Target, small ribosomal subunit protein uS5 from bacteria: MAPPKNQKRPHKNQEPKEFDEEVIQLDRVTRVVKGGRRLRFRATVAIGNRKGRIGLGIGKSAEVVGAIKKAVTMAKKHIIQVPIYRTTIPHRIQCKFKASKILLIPAGPGTGIIAGGATRKIIELSGIKNILSKTIGASNRVNNAKATFKALQSLRTRIDHEKEISAPTPKDKDEVAKKSTPVS
Starting binder, a 63-residue minibinder: DDEDEYLRFFAEVLKQPFSVRMVRSIKEKFIELVKKYVPDKEEREEIERRMREAYEEWARRNQ

Modelled complex:
């Protein structure tokens, strides 16, 4: 999807920003404190450099801008590397967070990003160009984002996978259902 | 007044050095908040209209 006509190209005329940023969710919350109520906003922000690095952060503040800035700062402290292989992910993976379950499946050139909502935004920021996804269960946008982030964090590189196969171990079956969150 | 508060919050966003993509995502979520928390339909539509106008003017300046 081409960007809006407000920008010519994401990277053409600027020094590289470290990360593109996108607000996944903005919520209005109320905090009861001594002396009454304080209106707070909670922002969930995803960041990414489109070259495999992404972050997800949540921030709260009395001002919308403050919540967003805190969320960006938090996301920058928790950046992960997504192992992108030939424009897609190296293997299928399923992860859940609370009632949200996300299935990610590698896809070949020409497929595009088949994802919706928060999952799509995070995948776009990661730089993955071809992927299939399914959202299973509840459709909470923040939980879907967390499940997607967890899934991308749990991907193993093809180099790591190949080393496991070539080690002196007889286990190399593809039918093994991967549990959510194997240590990779 | 709700209209003044939401428009003020969005005006503060437009003062930040956010990218066009970031500001657009914020606008989308702000409109969701307005729909959820502003009960009067005419007021919601007016807030959304003024936000879109402010965004479009801001976006022209950042081309």
């Amino acid at each position: 999807m081409a960007p809006p006509k407000n920008q010519k190209r994401p990277h053409k005329n600027q020094e590289p920003k470290e990360f593109d940023e996108e607000v996944i969710q903005l919520d209005r919350v109320t905090r009861v404190v001594k002396g009454g109520r304080r209106l707070r906003f909670r922002a969930t922000v995803a960041i990414g450099n489109r070259k495999g690095r992404i972050g997800l952060g949540i921030g709260k503040s009395a001002e919308v801008v403050g919540a967003i800035k805190k969320a960006v700062t938090m996301a920058k402290k928790h950046i992960i590397q997504v192992p992108i292989y030939r424009t897609t992910i190296p293997h299928r993976i399923q992860c859940k967070f609370k009632a949200s379950k996300i299935l990610l499946i590698p896809a070949g050139p020409g497929t595009g990003i088949i994802a919706g909502g928060a999952t799509r935004k995070i995948i776009e920021l990661s730089g993955i160009k071809n992927i299939l996804s399914k959202t299973i269960g509840a459709s909470n946008r923040v939980n879907n984002a967390k499940a997607t982030f967890k899934a991308l964090q749990s991907l193993r590189t093809r180099i790591d996978h190949e080393k496991e196969i070539s080690a002196p171990t007889p286990k190399d079956k593809d039918e093994v259902a991967k549990k959510s969150t194997p240590v990779s | 007044d709700d209209e003044d508060e939401y428009l003020r919050f969005f005006a503060e966003v437009l003062k930040q050095p956010f990218s066009v993509r970031m500001v657009r995502s914020i606008k989308e979520k702000f409109i969701e908040l307005v729909k959820k928390y502003v009960p009067d339909k005419e007021e919601r539509e007016e807030i959304e209209r003024r936000m879109r106008e402010a965004y479009e003017e801001w976006a022209r300046r950042n081309q």

uS5 is a component of the small subunit of the bacterial ribosome, and the sequence shown may be only one domain of it. Every structure and every binding outcome described here was computed by a model; none was measured.

The site on the target combines three kinds of surface. One is a strand running from Glu21 to Arg28, acidic at its start and greasy in the middle (Val23, Ile24, Leu26). Beside it lie strand residues Leu39, Phe41 and Val45. The third is a helix that offers Val64, Val65 and Ile68, with Lys69 and the loop residue Glu63 supplying charge. The target's Arg50, Glu124 and Arg141 sit at the edges.

The starting binder met this surface with its first two helices and the loop between them. From helix 1, Phe9 lay against the target's Phe41 and Val64, and Val13 against Val65. In the loop, Gln16 touched Val65 and hydrogen-bonded to Lys69. Helix 2 ran along the strand, with Met22, Ser25, Ile26, Lys29, Phe30 and Leu33 all in contact. Helix 3 faced away.

The first candidate carried two helix 2 mutations, Val20 to Asn and Ser25 to Lys. Val20 had no steady target contact, whereas Ser25 nestled against the target's Glu22 and Val23 and hydrogen-bonded to the backbone of Val23. The pair was computed to be strongly unfavorable, and the starting binder remained the working design. The model could not place this candidate with confidence, so its contacts cannot be read. A likely factor is size: lysine is much longer than serine, and Ser25 sat close against the strand.

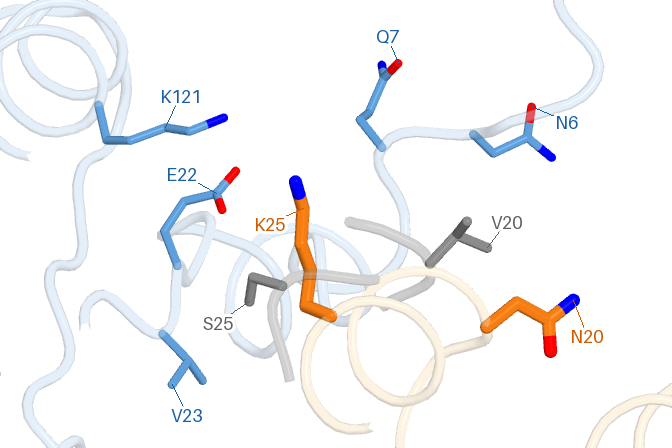
Val20 to Asn and Ser25 to Lys, with the old side chains in gray, the new ones in orange and target residues, including Glu22 and Val23, in blue. In every panel, a dashed line is a polar contact in that particular model; the text counts only contacts that most of the models share.

The next candidate combined Arg21 to Phe with Tyr55 to Ser. Arg21, on helix 2, formed a salt bridge with the target's Asp20 while lying near the like-charged Arg50. Tyr55, on helix 3, had no steady contact with the target. Against the working design, this candidate was computed to be strongly unfavorable, again without a reliable placement. Phenylalanine has no charge with which to answer the acidic start of the strand, which may explain part of the loss.

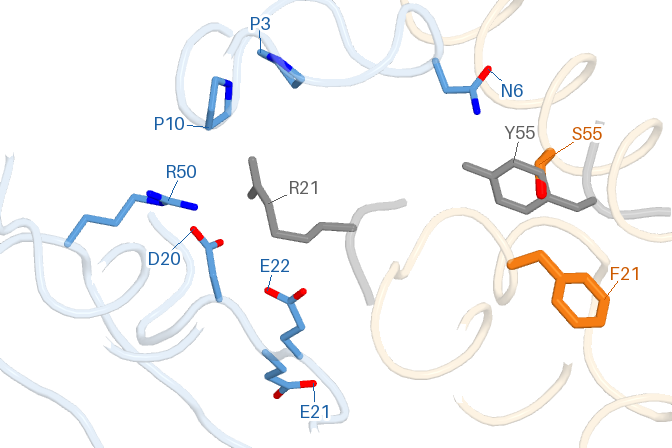
Arg21 to Phe and Tyr55 to Ser, laid onto the earlier design's pose, with the target's Asp20, Glu21, Glu22 and Arg50.

Arg21 changed again in the following candidate, this time to Val, alongside Tyr37 to Phe. Tyr37, near the end of helix 2, packed on the target's Arg28 and hydrogen-bonded to its backbone. Strongly unfavorable was the computed outcome here too, and the working design stood. No trustworthy contacts were available. Valine, like phenylalanine, lacks the positive charge of Arg21, but Phe37 also lacks tyrosine's hydroxyl, and the two effects cannot be separated.

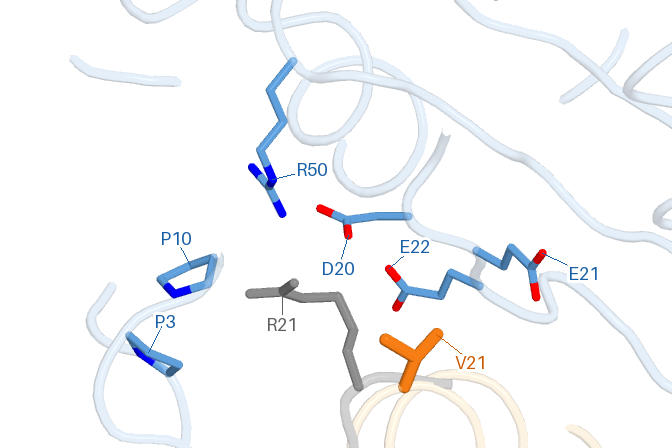
Arg21 to Val, laid onto the earlier design's pose, with the target's Asp20, Glu21, Glu22 and Arg50.

Two other helix 2 mutations came next: Lys29 to Arg and Tyr37 to His. Lys29 lay along the target's Val23, Ile24, Gln25 and Leu26, with its charge near that of Arg141; Tyr37 made the Arg28 contacts just described. This candidate was computed to be favorable and became the working design. Arg29 kept its place against Val23, Ile24 and Gln25 but no longer touched Leu26. His37 still packed on Arg28 without the hydrogen bond, and the binder's Leu33 now reached Arg28 as well. These modest shifts do not clearly explain the gain, nor show which mutation produced it.

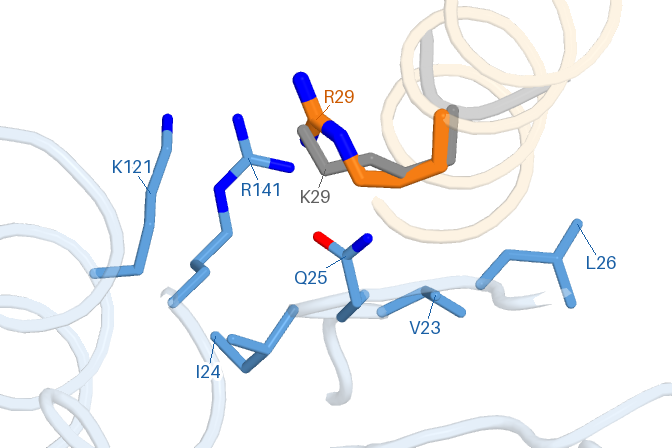
Lys29 to Arg, with the target's Val23, Ile24, Gln25, Leu26 and Arg141.

On helix 1, the next candidate changed Glu5 to Met and Phe9 to Glu. Glu5 had rested on the target's Leu39, and Phe9 on Leu39, Phe41, Glu63 and Val64. The model computed the pair to be favorable, so both mutations were carried forward. Met5 now packed on Phe41, while Glu9 touched Phe41 and Val64 and hydrogen-bonded to the backbone of Val64. A greasy methionine probably suits Phe41 better than a charged glutamate would, though the pair was judged only as a whole.

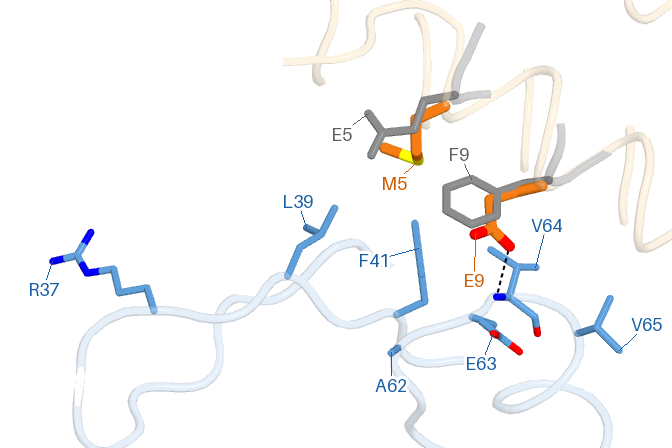
Glu5 to Met and Phe9 to Glu, with the target's Leu39, Phe41, Glu63 and Val64.

Attention then moved to the end of helix 1 and the loop, with Glu12 to Met and Gln16 to Val. Glu12 made only marginal contact with the target's Val65; Gln16 packed on Val65 and hydrogen-bonded to Lys69. Relative to the working design, the candidate was computed to be strongly unfavorable. The binder moved on the surface, leaving neither new residue in steady contact. Val13 came away from Val65, and Arg21 lost salt bridges to the target's Glu22 and Glu124. Valine cannot form a side-chain hydrogen bond to Lys69, a plausible contribution to the loss.

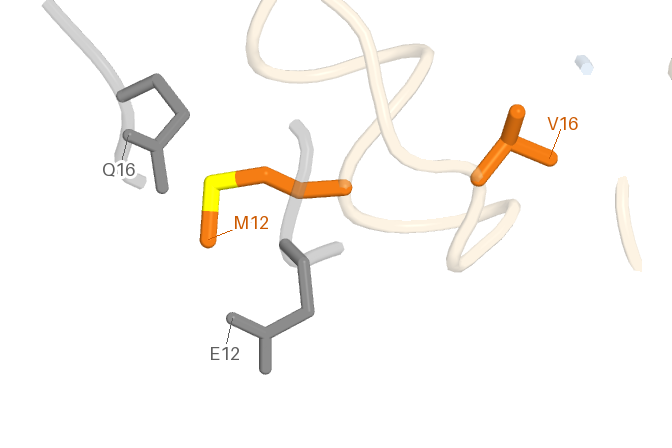
Glu12 to Met and Gln16 to Val, with the old binder laid onto the new pose; no target residue lies close enough to be drawn.

Gln16 to Val appeared again, now with Asp2 to Met in the binder's opening loop, where Asp2 had no steady target contact. This candidate too was computed to be strongly unfavorable, and the working design was kept. The model offered no dependable placement. The loss of the polar group facing Lys69 again fits the result, but Met2 cannot be excluded as a cause.

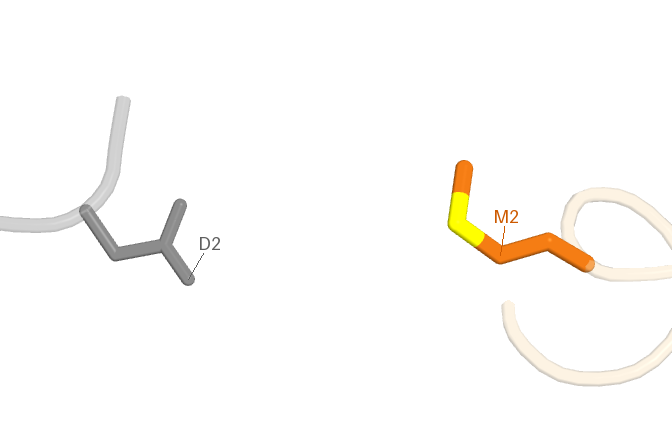
Asp2 to Met, laid onto the earlier design's pose; no target residue lies close enough to be drawn.

The next candidate paired Glu12 to Gln with Glu46 to Arg. Glu12 had only its slight contact with the target's Val65, and Glu46, on helix 3, had none. The computed outcome was neutral, so the working design was unchanged. Gln12 grazed Val65 much as before and Arg46 stayed clear of the target, although Ser25 lost its packing on Val23. Positions so little involved in the interface would be expected to matter little.

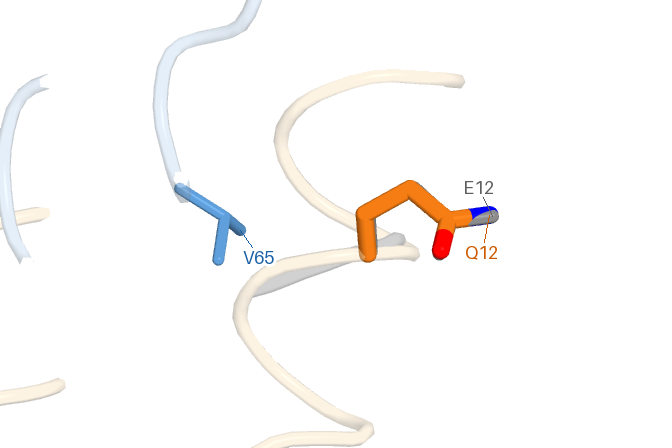
Glu12 to Gln, with the target's Val65.

Gln16 to Ser and Phe30 to Gln followed. Gln16 had its contacts with the target's Val65 and Lys69; Phe30, on helix 2, packed on Leu26 and Val64. Together they were computed to be strongly unfavorable. Ser16 scarcely reached Val65 and lost the hydrogen bond to Lys69, Gln30 kept Leu26 but not Val64, and Arg21 lost its salt bridge to Glu124. New contacts from Met5, Phe18 and Arg29 evidently did not compensate. The shorter serine and the more polar Gln30 could each have contributed.

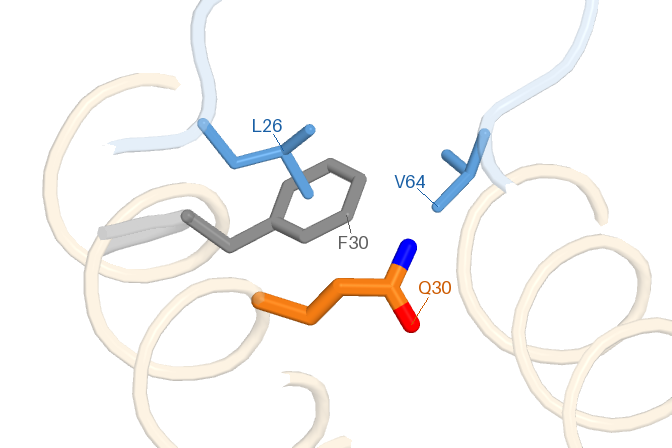
Phe30 to Gln, with the target's Leu26 and Val64.

Another candidate held Glu9 to Asn and Phe30 to Tyr. Glu9 packed on the target's Phe41 and Val64 and hydrogen-bonded to the backbone of Val64, while Phe30 packed on Leu26 and Val64. It was computed to be strongly unfavorable, with no confident placement to inspect. Asparagine is shorter than glutamate and may not reach as well; tyrosine also adds a polar hydroxyl to a greasy contact. The candidate does not separate the two.

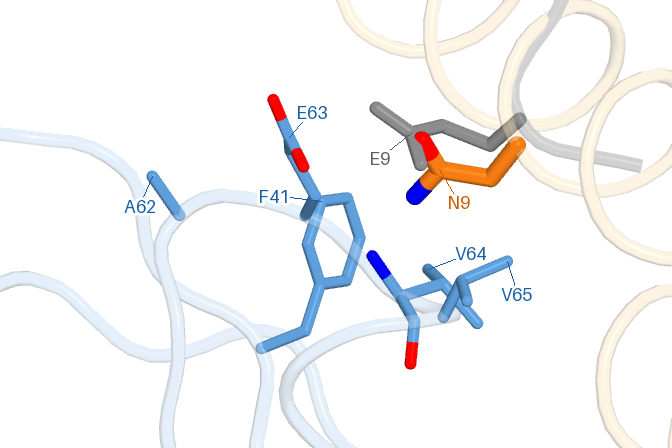
Glu9 to Asn, laid onto the earlier design's pose, with the target's Phe41, Glu63 and Val64.

Glu9 next became Arg, together with Asp1 to Ser at the very start of the chain, where Asp1 had no steady target contact. Compared with the working design, the change was computed to be neutral. Arg9 still packed on the target's Phe41 and Val64 and replaced the backbone hydrogen bond with a salt bridge to Glu63, but Met5 lost Phe41 and Val13 lost Val65. Gains and losses may simply have offset each other.

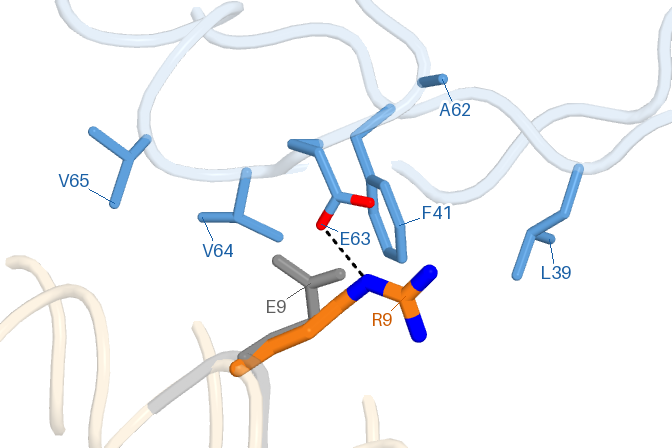
Glu9 to Arg, with the target's Phe41, Glu63 and Val64.

In the candidate after that, Glu9 became Gln and Glu32 became Asp. Glu32, on helix 2, formed a salt bridge with the target's Arg141. This pair was also computed to be neutral. Gln9 kept the contacts of Glu9 and added packing and a hydrogen bond to Glu63, whereas Asp32 lost Arg141, and Arg21 lost Glu124. Aspartate is one carbon shorter than glutamate, which probably accounts for the missing salt bridge.

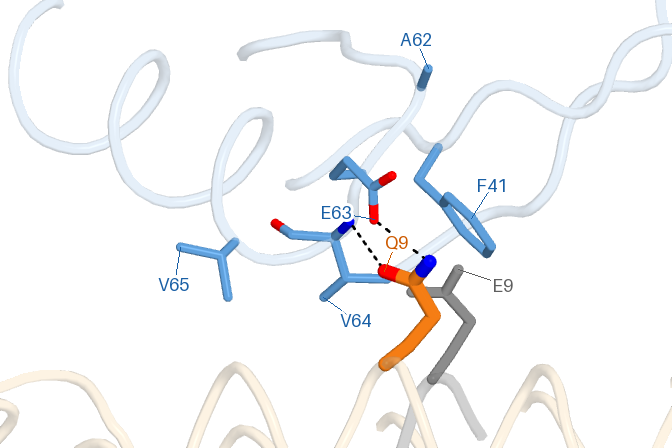
Glu9 to Gln, with the target's Phe41, Glu63 and Val64.

Glu9 to Asp was then joined by Phe18 to Ile. Phe18, in the loop, made only light contact with the target's Ile68. The candidate was computed to be strongly unfavorable. Asp9 kept Val64 but lost Phe41 and the backbone hydrogen bond, and Ile18 had no steady contact. Arg21 exchanged its partners Glu22 and Glu124 for Asp20, and Ser25 left Glu22. Aspartate carries the same charge as glutamate, so its shorter reach is the likelier problem at position 9.

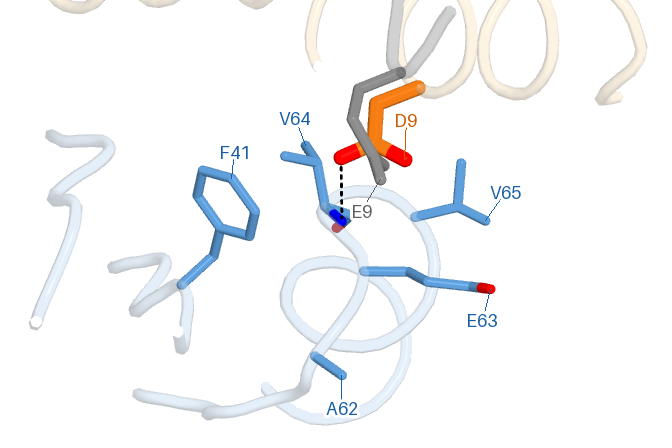
Glu9 to Asp, with the target's Phe41, Glu63 and Val64.

Back on helix 2, Arg29 to Glu was combined with His37 to Trp. Arg29 packed on the target's Val23, Ile24 and Gln25 near the like-charged Arg141, and His37 packed on Arg28. The outcome was computed to be neutral. Glu29 touched Gln25 and Leu26, hydrogen-bonded to the backbone of Leu26 and formed a salt bridge with Arg141, but Glu32 lost its own salt bridge to that arginine. Trp37 still packed on Arg28. One acidic partner for Arg141 seems to have replaced another.

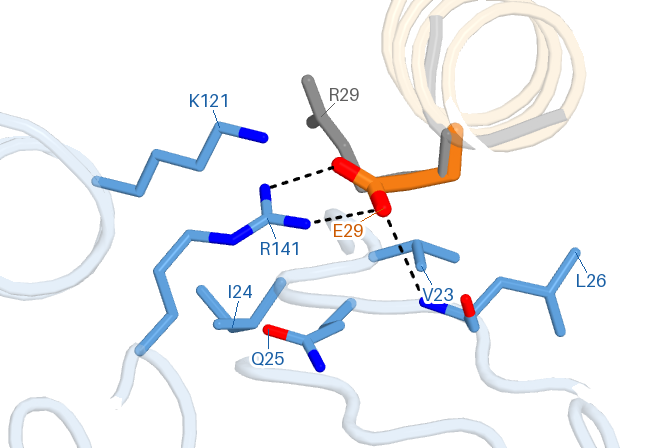
Arg29 to Glu, with the target's Val23, Ile24, Gln25, Leu26 and Arg141.

One more candidate brought back Gln16 to Val, with Pro39 to Glu. Gln16 again held the target's Val65 and Lys69, and Pro39, in the loop after helix 2, had no steady target contact. It was computed to be strongly unfavorable, and the placement was too uncertain to interpret. The missing hydrogen-bonding group at position 16 remains a reasonable explanation, though Glu39 may have played a part.

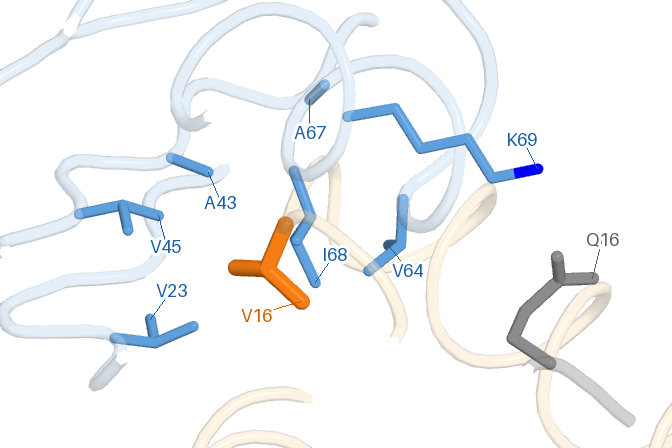
Gln16 to Val, laid onto the earlier design's pose, with the target's Val64, Ile68 and Lys69.

The overall best was therefore the working design reached with Glu5 to Met and Phe9 to Glu, which also carried Lys29 to Arg and Tyr37 to His. It was computed to be favorable relative to the starting binder.

Final design: DDEDMYLREFAEVLKQPFSVRMVRSIKERFIELVKKHVPDKEEREEIERRMREAYEEWARRNQ

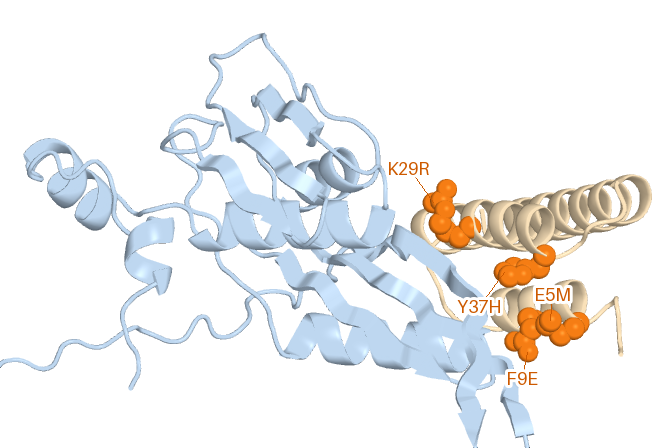
The whole final complex, with the target in pale blue, the binder in pale orange and the side chains that differ from the start as orange spheres.

For this target, the predictions favor a binder whose first two helices and connecting loop combine greasy contacts with well-placed polar ones. Position 16 gave the most consistent signal: glutamine, which reaches both Val65 and Lys69, was favored, and every candidate with valine or serine there fared much worse, although each carried a second mutation. At position 21 arginine suits the acidic patch of Asp20, Glu22 and Glu124, and both uncharged replacements appeared in strongly unfavorable pairs.

Position 9 appears to need reach more than a particular charge. Glutamate, glutamine and arginine were all tolerated, while the shorter aspartate and asparagine appeared only in poor candidates. Position 30 is best left as phenylalanine against Leu26 and Val64, and position 25 as a small serine beside Val23, though neither was tested alone. Methionine at position 5 is a reasonable partner for Phe41.

Other positions look more forgiving. Position 29 accepted either charge, position 37 can pack on Arg28 as histidine or tryptophan, and the salt bridge from position 32 to Arg141 seems dispensable. The main things to avoid are removing the polar group at 16, the positive charge at 21 or the reach at 9.